A binder for this site on VP5 has to cover nonpolar side chains spread over helices and strands while accommodating the acids, amides and backbone groups beside them.

The target sequence is MKNIYAIRDLKTNYGNPVCDINDDAAKRGFMMAVEYGQNELSKMPQDFELVKIGTFDEDTGEIVPCVMEIIITGFECLRLISREENSNAEK

The starting design, a 94-residue minibinder, is SIEERRERRAQLPPPPDFAINLALQMSEYDFKKMLKKAKSKKDIENVAVSLYEQLENFISDEEAYEFISKQFKKKGLGYSAEDVKKITEDILNQ

Predicted structure:
Amino acid sequence: MKNIYAIRDLKTNYGNPVCDINDDAAKRGFMMAVEYGQNELSKMPQDFELVKIGTFDEDTGEIVPCVMEIIITGFECLRLISREENSNAEK
Amino acid sequence: SIEERRERRAQLPPPPDFAINLALQMSEYDFKKMLKKAKSKKDIENVAVSLYEQLENFISDEEAYEFISKQFKKKGLGYSAEDVKKITEDILNQ
């Protein structure tokens, strides 16, 4: 069983769905894409959100939609990256 | 240079598959926008380099060249992975 996520562009629409095993794994992947990418997500993260839109059963192929859930916003991701950088600089 | 970029990439944590998938998806999104604005061969070459820069922290150089080649081919541009490699090296190794 995997969760189905998408990047929601607040000014347009959703990106293609991508599966991951849980929210924490998806958050880490999203944060790395924001921090180390050199694309629109990285340059304008406030325009994007990581959302969960359903589940996928790998054994049966069943997709179950869920009420859309915001996992983390691009703005919150920036705040977490900034806190981590400040903590490392103080050491 | 390409070598300096490889050294910086080696210092990053290894990307999980989810991050790789997001980077690939965002690069396709940006590619479509950049290609619409491209009017010259030089503009197209700069698009290829921009895509390489977007992907370099997530996949190997060889994987990036293959992926970028596929994007161009979907738009009817016959750039091979070897063409993309040469363009990228020529521009970034200055």

All structures and binding outcomes here are computed, with no experimental support. Each mutant carries one binder substitution and is compared with the parent, the best design so far.

## Mutant 1: F58V

How would you describe the impact of F58V on binding? Negative, the prediction says. In a binder loop, F58 rests against target M32, A33, Y36 and G37. With valine, the binder cannot be placed reliably, so the cause is uncertain.

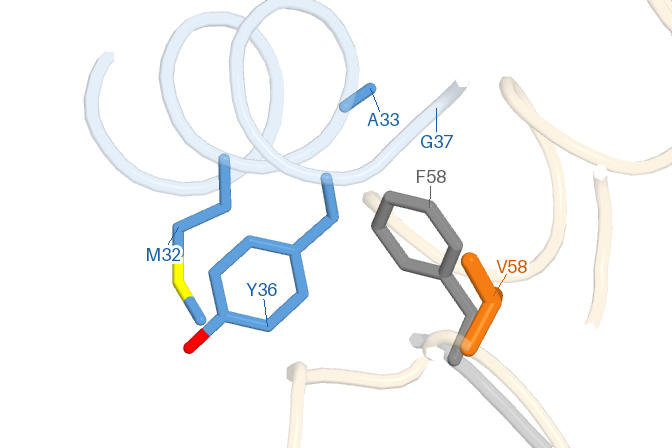
F58V beside target M32, A33, Y36 and G37, with the old side chain gray, the new one orange and target residues blue. Only one of the repeated predictions is pictured each time, with dashes for its possible hydrogen bonds; only those that persist from model to model count as bonds in the text.

## Mutant 2: Y29R

Following Y29R, how does the binder compare with the parent? It is predicted to bind far better. Y29, on binder helix 2, only grazes target D9, T12 and E40. Arginine forms salt bridges with both acids and lies against target F48, so complementary charge probably drives the gain. This mutant becomes the parent.

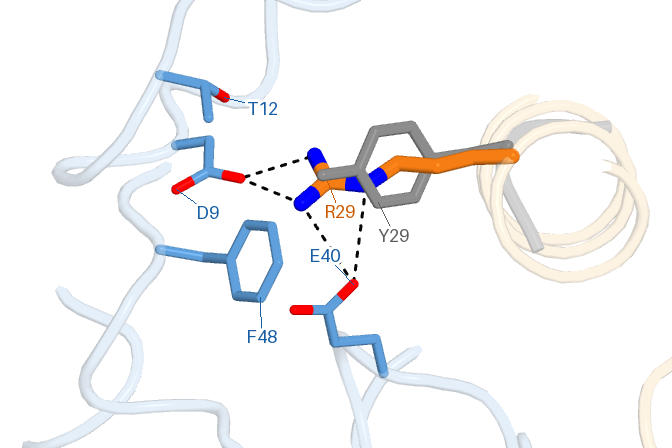
Y29R with target D9, T12, E40 and F48.

## Mutant 3: R29S

Does R29S make the binder less sticky toward the target? Yes, far less, by prediction. Serine, short and uncharged, gives up the salt bridges to target D9 and E40 and the packing against F48. Binder M26 also loses touch with target I7.

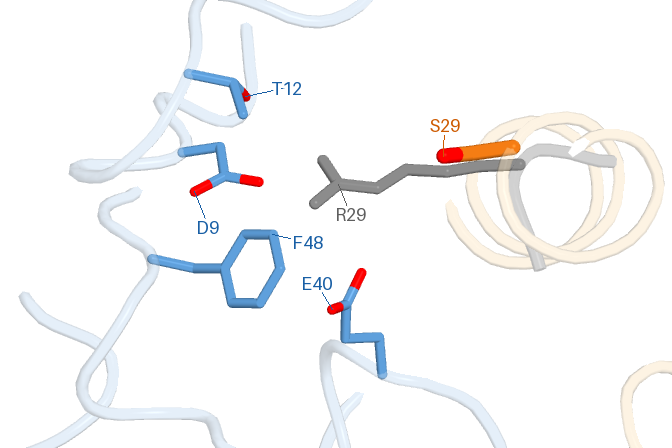
R29S with target D9, T12, E40 and F48.

## Mutant 4: A19S

Where does A19S land relative to the parent? Below it in predicted binding. A19, on binder helix 2, sits against target G29. Serine keeps that contact and adds hydrogen bonds to the backbone of target G29 and A33, but binder F18 loses target C19 and binder M26 loses target I7. Fitting even a hydroxyl here may disturb packing elsewhere.

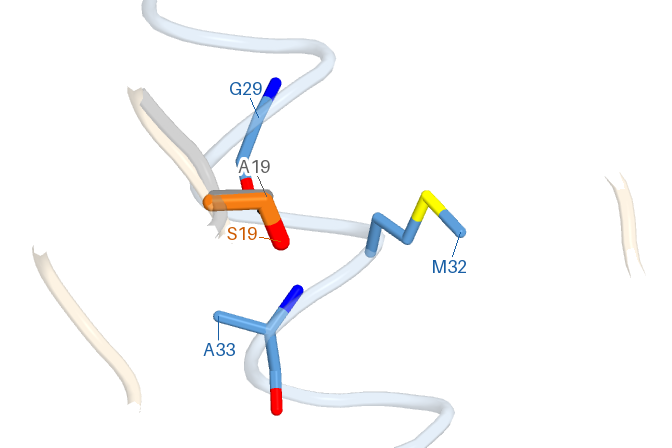
A19S with target G29, M32 and A33.

## Mutant 5: L22Y

What is the predicted effect of L22Y on binding, in brief? Strongly negative. From binder helix 2, L22 nestles among target I7, F30 and A33. The mutant has no trustworthy pose to inspect, but tyrosine is plausibly too bulky and polar for this nonpolar patch.

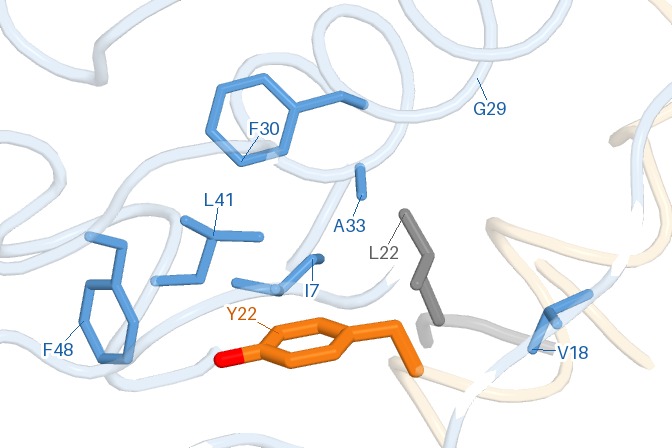
L22Y amid target residues including I7, F30 and A33.

## Mutant 6: P16W

How is P16W expected to affect binding? Very negatively. Binder loop residue P16 touches target M32, whereas tryptophan meets target R28. Binder A19 picks up target M32, and binder M26 loses target I7. Trading a rigid proline for a large ring may reseat the loop and adjoining helix.

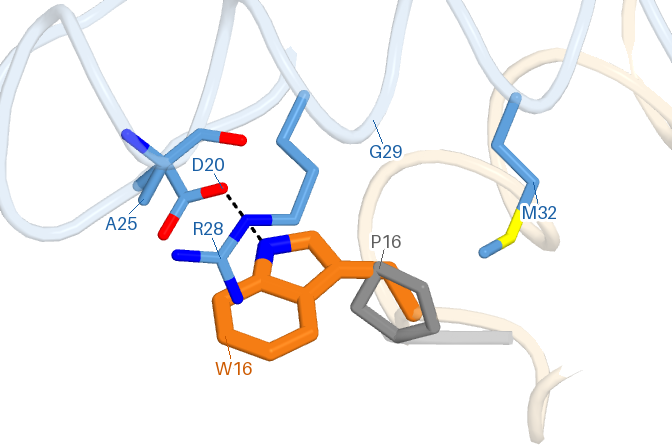
P16W near target residues including R28 and M32.

## Mutant 7: F58Y

With F58Y, how does binding compare with the parent's? It is predicted to be far worse. The added hydroxyl may be hard to accommodate where phenylalanine meets target M32, A33, Y36 and G37, though no dependable pose emerges to confirm this.

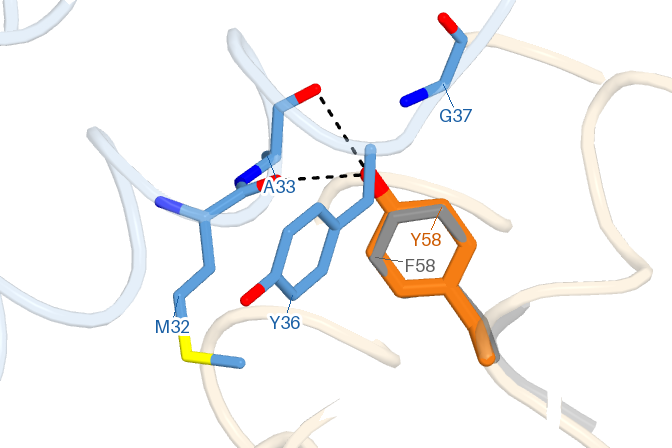
F58Y with target M32, A33, Y36 and G37.

## Mutant 8: N21M

Is the binder less sticky with N21M? No, it is modelled as about equally sticky. Asparagine and methionine both lean on target V18 from binder helix 2, and the greasier side chain finds no new partner. The parent keeps N21.

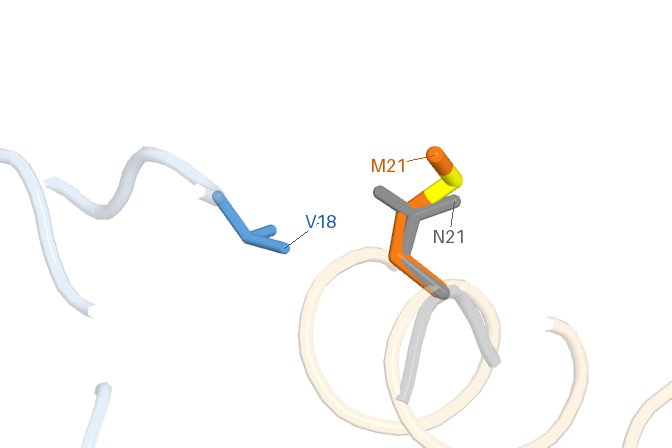
N21M with target V18.

## Mutant 9: F58D

Where does F58D fall relative to the parent? About on par, as computed. Aspartate abandons the ring's packing against target M32, A33, Y36 and G37, and binder F18, M26 and D30 also shed contacts. Meanwhile, binder P13 and A19 gain packing against target M32 and A33 respectively, and binder E56 hydrogen-bonds to target Q38. These gains may offset the losses. The parent keeps F58.

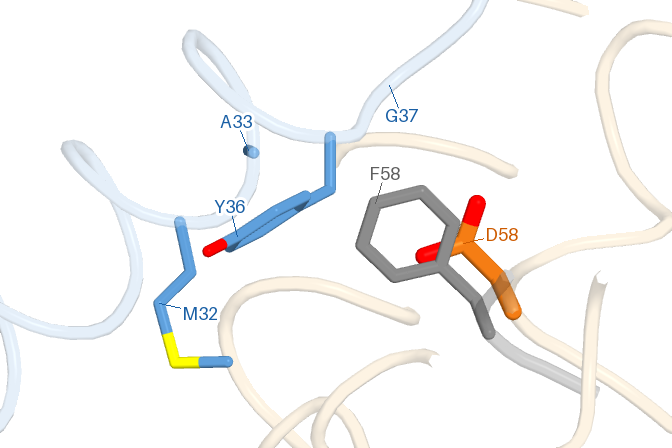
F58D with target M32, A33, Y36 and G37.

## Mutant 10: P13W

What is the predicted effect of P13W? Neutral. Binder loop residue P13 only brushes target M32 and Y36, and tryptophan makes no lasting contact, so apparently little is lost or gained. The parent is unchanged.

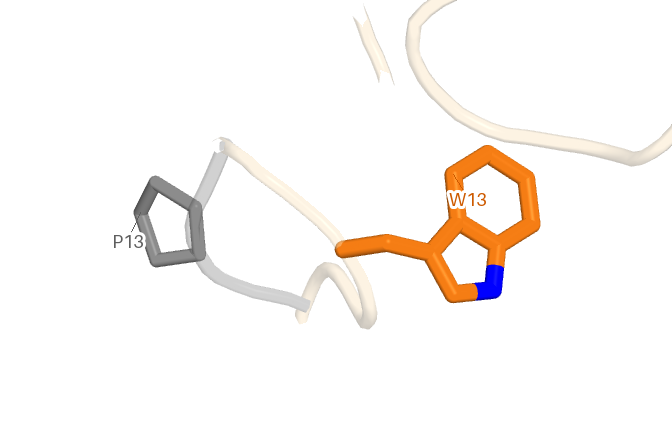
P13W, with the old binder laid onto the new pose and no target residue close enough to draw.

## Mutant 11: Q54L

What impact does Q54L have on binding? A strongly negative one is predicted. Q54, on binder helix 3, lies against target Q38 and N39 and hydrogen-bonds to the Q38 backbone. Leucine retains the packing without the bond, and a purely nonpolar side chain may suit this polar target loop poorly.

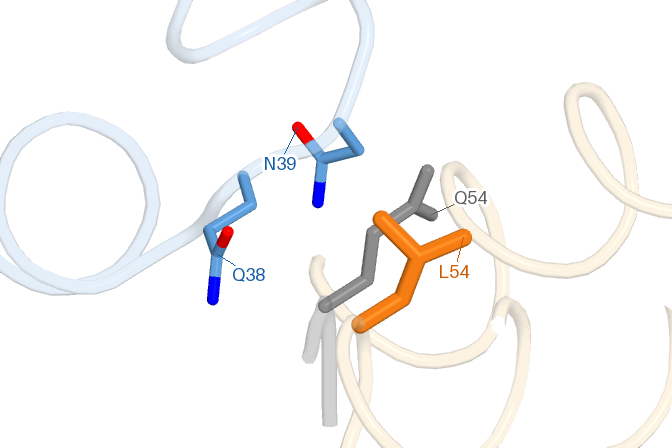
Q54L with target Q38 and N39.

## Mutant 12: Q54N

After Q54N, how does the binder compare with the parent? It is expected to bind comparably. The shorter amide still touches target N39 but loses target Q38, hydrogen bond included. Polarity therefore seems a better explanation of the leucine result than that particular bond. Q54 stays in the parent.

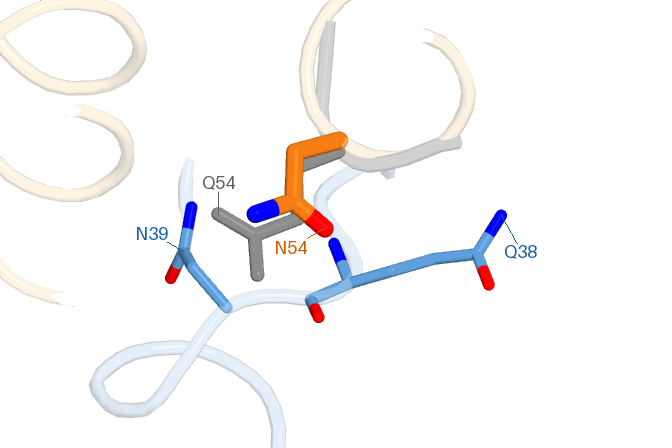
Q54N with target Q38 and N39.

## Mutant 13: F58M

Does F58M leave the binder less sticky? No, predicted binding is about the same. Of the ring's target partners, methionine keeps only Y36. Binder P13 now meets target M32 and binder E56 hydrogen-bonds to target Q38, as with aspartate, perhaps again compensating. The substitution is not kept.

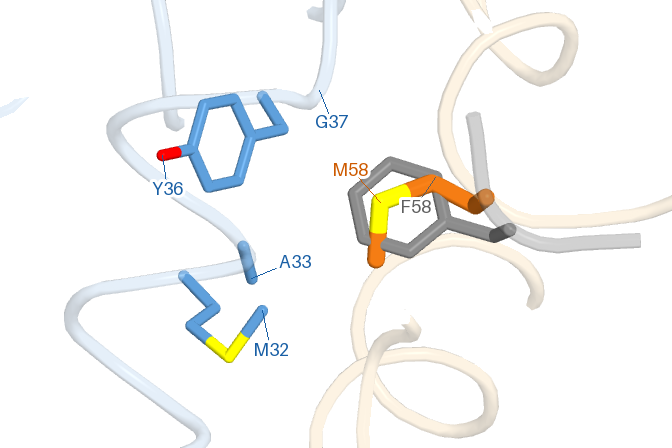
F58M with target M32, A33, Y36 and G37.

## Mutant 14: N21Q

Where does N21Q land against the parent? Above it in predicted binding. Glutamine touches target V18, just as asparagine and methionine do, so the contacts do not explain the gain. Extra reach combined with a polar tip is one possibility. This mutant becomes the parent, carrying Y29R/N21Q.

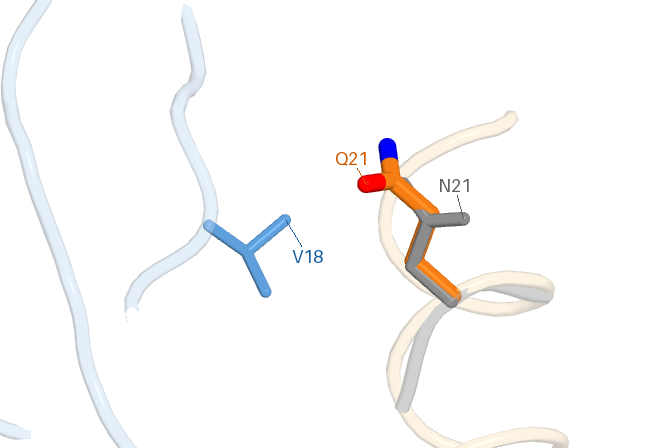
N21Q with target V18.

## Mutant 15: R29L

Briefly, what is the effect of R29L on modelled binding? Strongly negative. Leucine cannot form the salt bridges to target D9 and E40 and fails to hold target F48, while binder M26 loses its contact with target E40. Like tyrosine and serine, leucine lacks the positive charge this spot appears to favor.

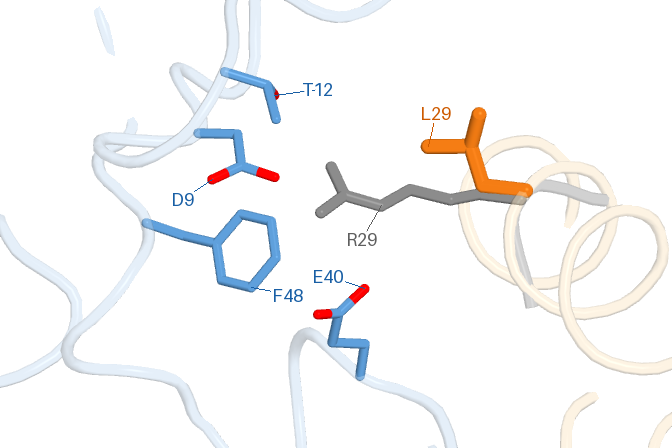
R29L with target D9, T12, E40 and F48.

## Mutant 16: M26F

How would you describe the impact of M26F? Positive, according to the prediction. M26, on binder helix 2, contacts target I7, N39, E40, L41 and F48. Phenylalanine keeps all but E40, and its rigid ring may fill this largely nonpolar pocket more snugly. The substitution joins the parent.

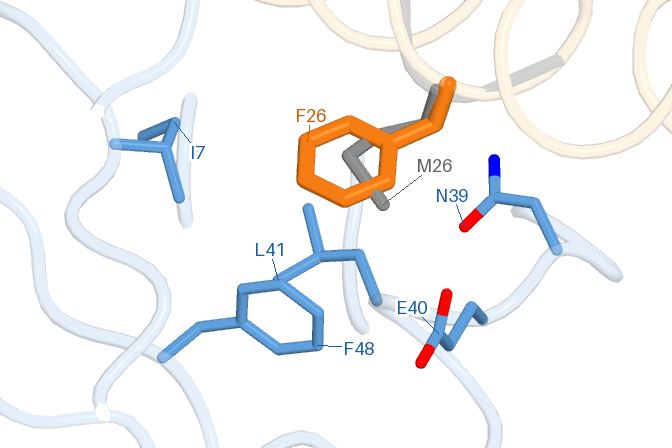
M26F with target I7, N39, E40, L41 and F48.

## Mutant 17: A19Y

Following A19Y, how does the binder measure up to the parent? It is predicted to bind far worse. Tyrosine extends alanine's contact with target G29 to M32 and A33, but binder F58 loses target M32, A33 and Y36. As with serine, a larger side chain seems to gain local contacts by unsettling the surrounding fit.

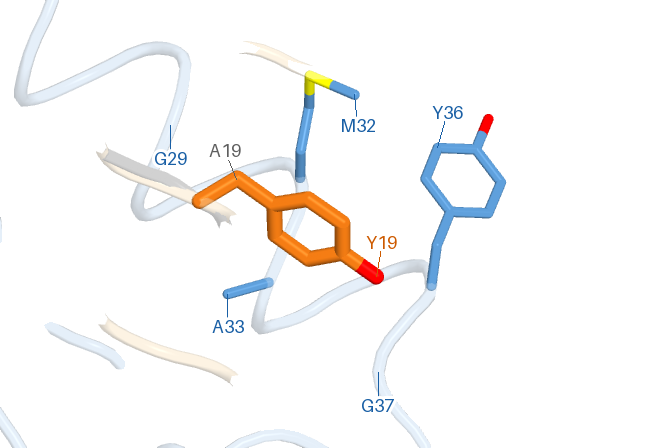
A19Y with target G29, M32, A33, Y36 and G37.

## What the target wants

The best design overall carries N21Q/M26F/Y29R and is predicted to bind far better than the start, with a confidently modelled interface.

Its sequence is SIEERRERRAQLPPPPDFAIQLALQFSERDFKKMLKKAKSKKDIENVAVSLYEQLENFISDEEAYEFISKQFKKKGLGYSAEDVKKITEDILNQ

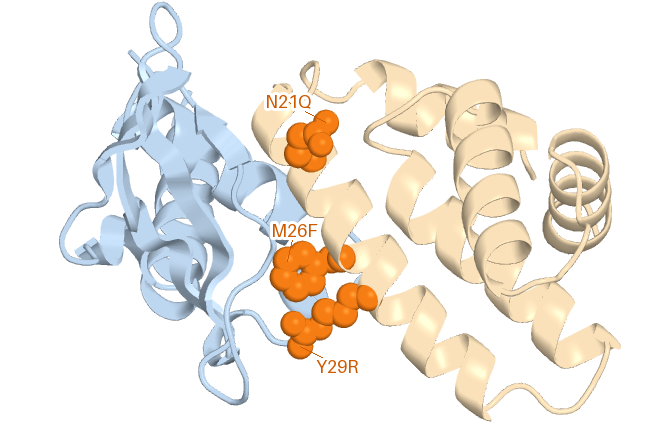
The whole final complex, with the target pale blue, the binder pale orange and the N21Q/M26F/Y29R side chains as orange spheres.

The predictions favor an interface built on binder helix 2. Its nonpolar core comprises L22 against target I7, F30 and A33, F26 against target I7, L41 and F48, and F18, never substituted here, across a patch including target Y5, V18 and L50. Beside this core, arginine at binder position 29 pairs with target D9 and E40 and gives the largest predicted gain.

Elsewhere on the binder, the predictions favor a small alanine at 19, glutamine at 21, an amide at 54 and proline over tryptophan at 16. Position 13 tolerates tryptophan. Position 58 follows no simple rule: phenylalanine, methionine and aspartate fare alike, while valine and especially tyrosine fare worse.

The changes to avoid, by these predictions, are removing the charge at binder position 29, enlarging 19, and placing tyrosine at 22 or leucine at 54. New contacts at one position need weighing against the packing lost elsewhere.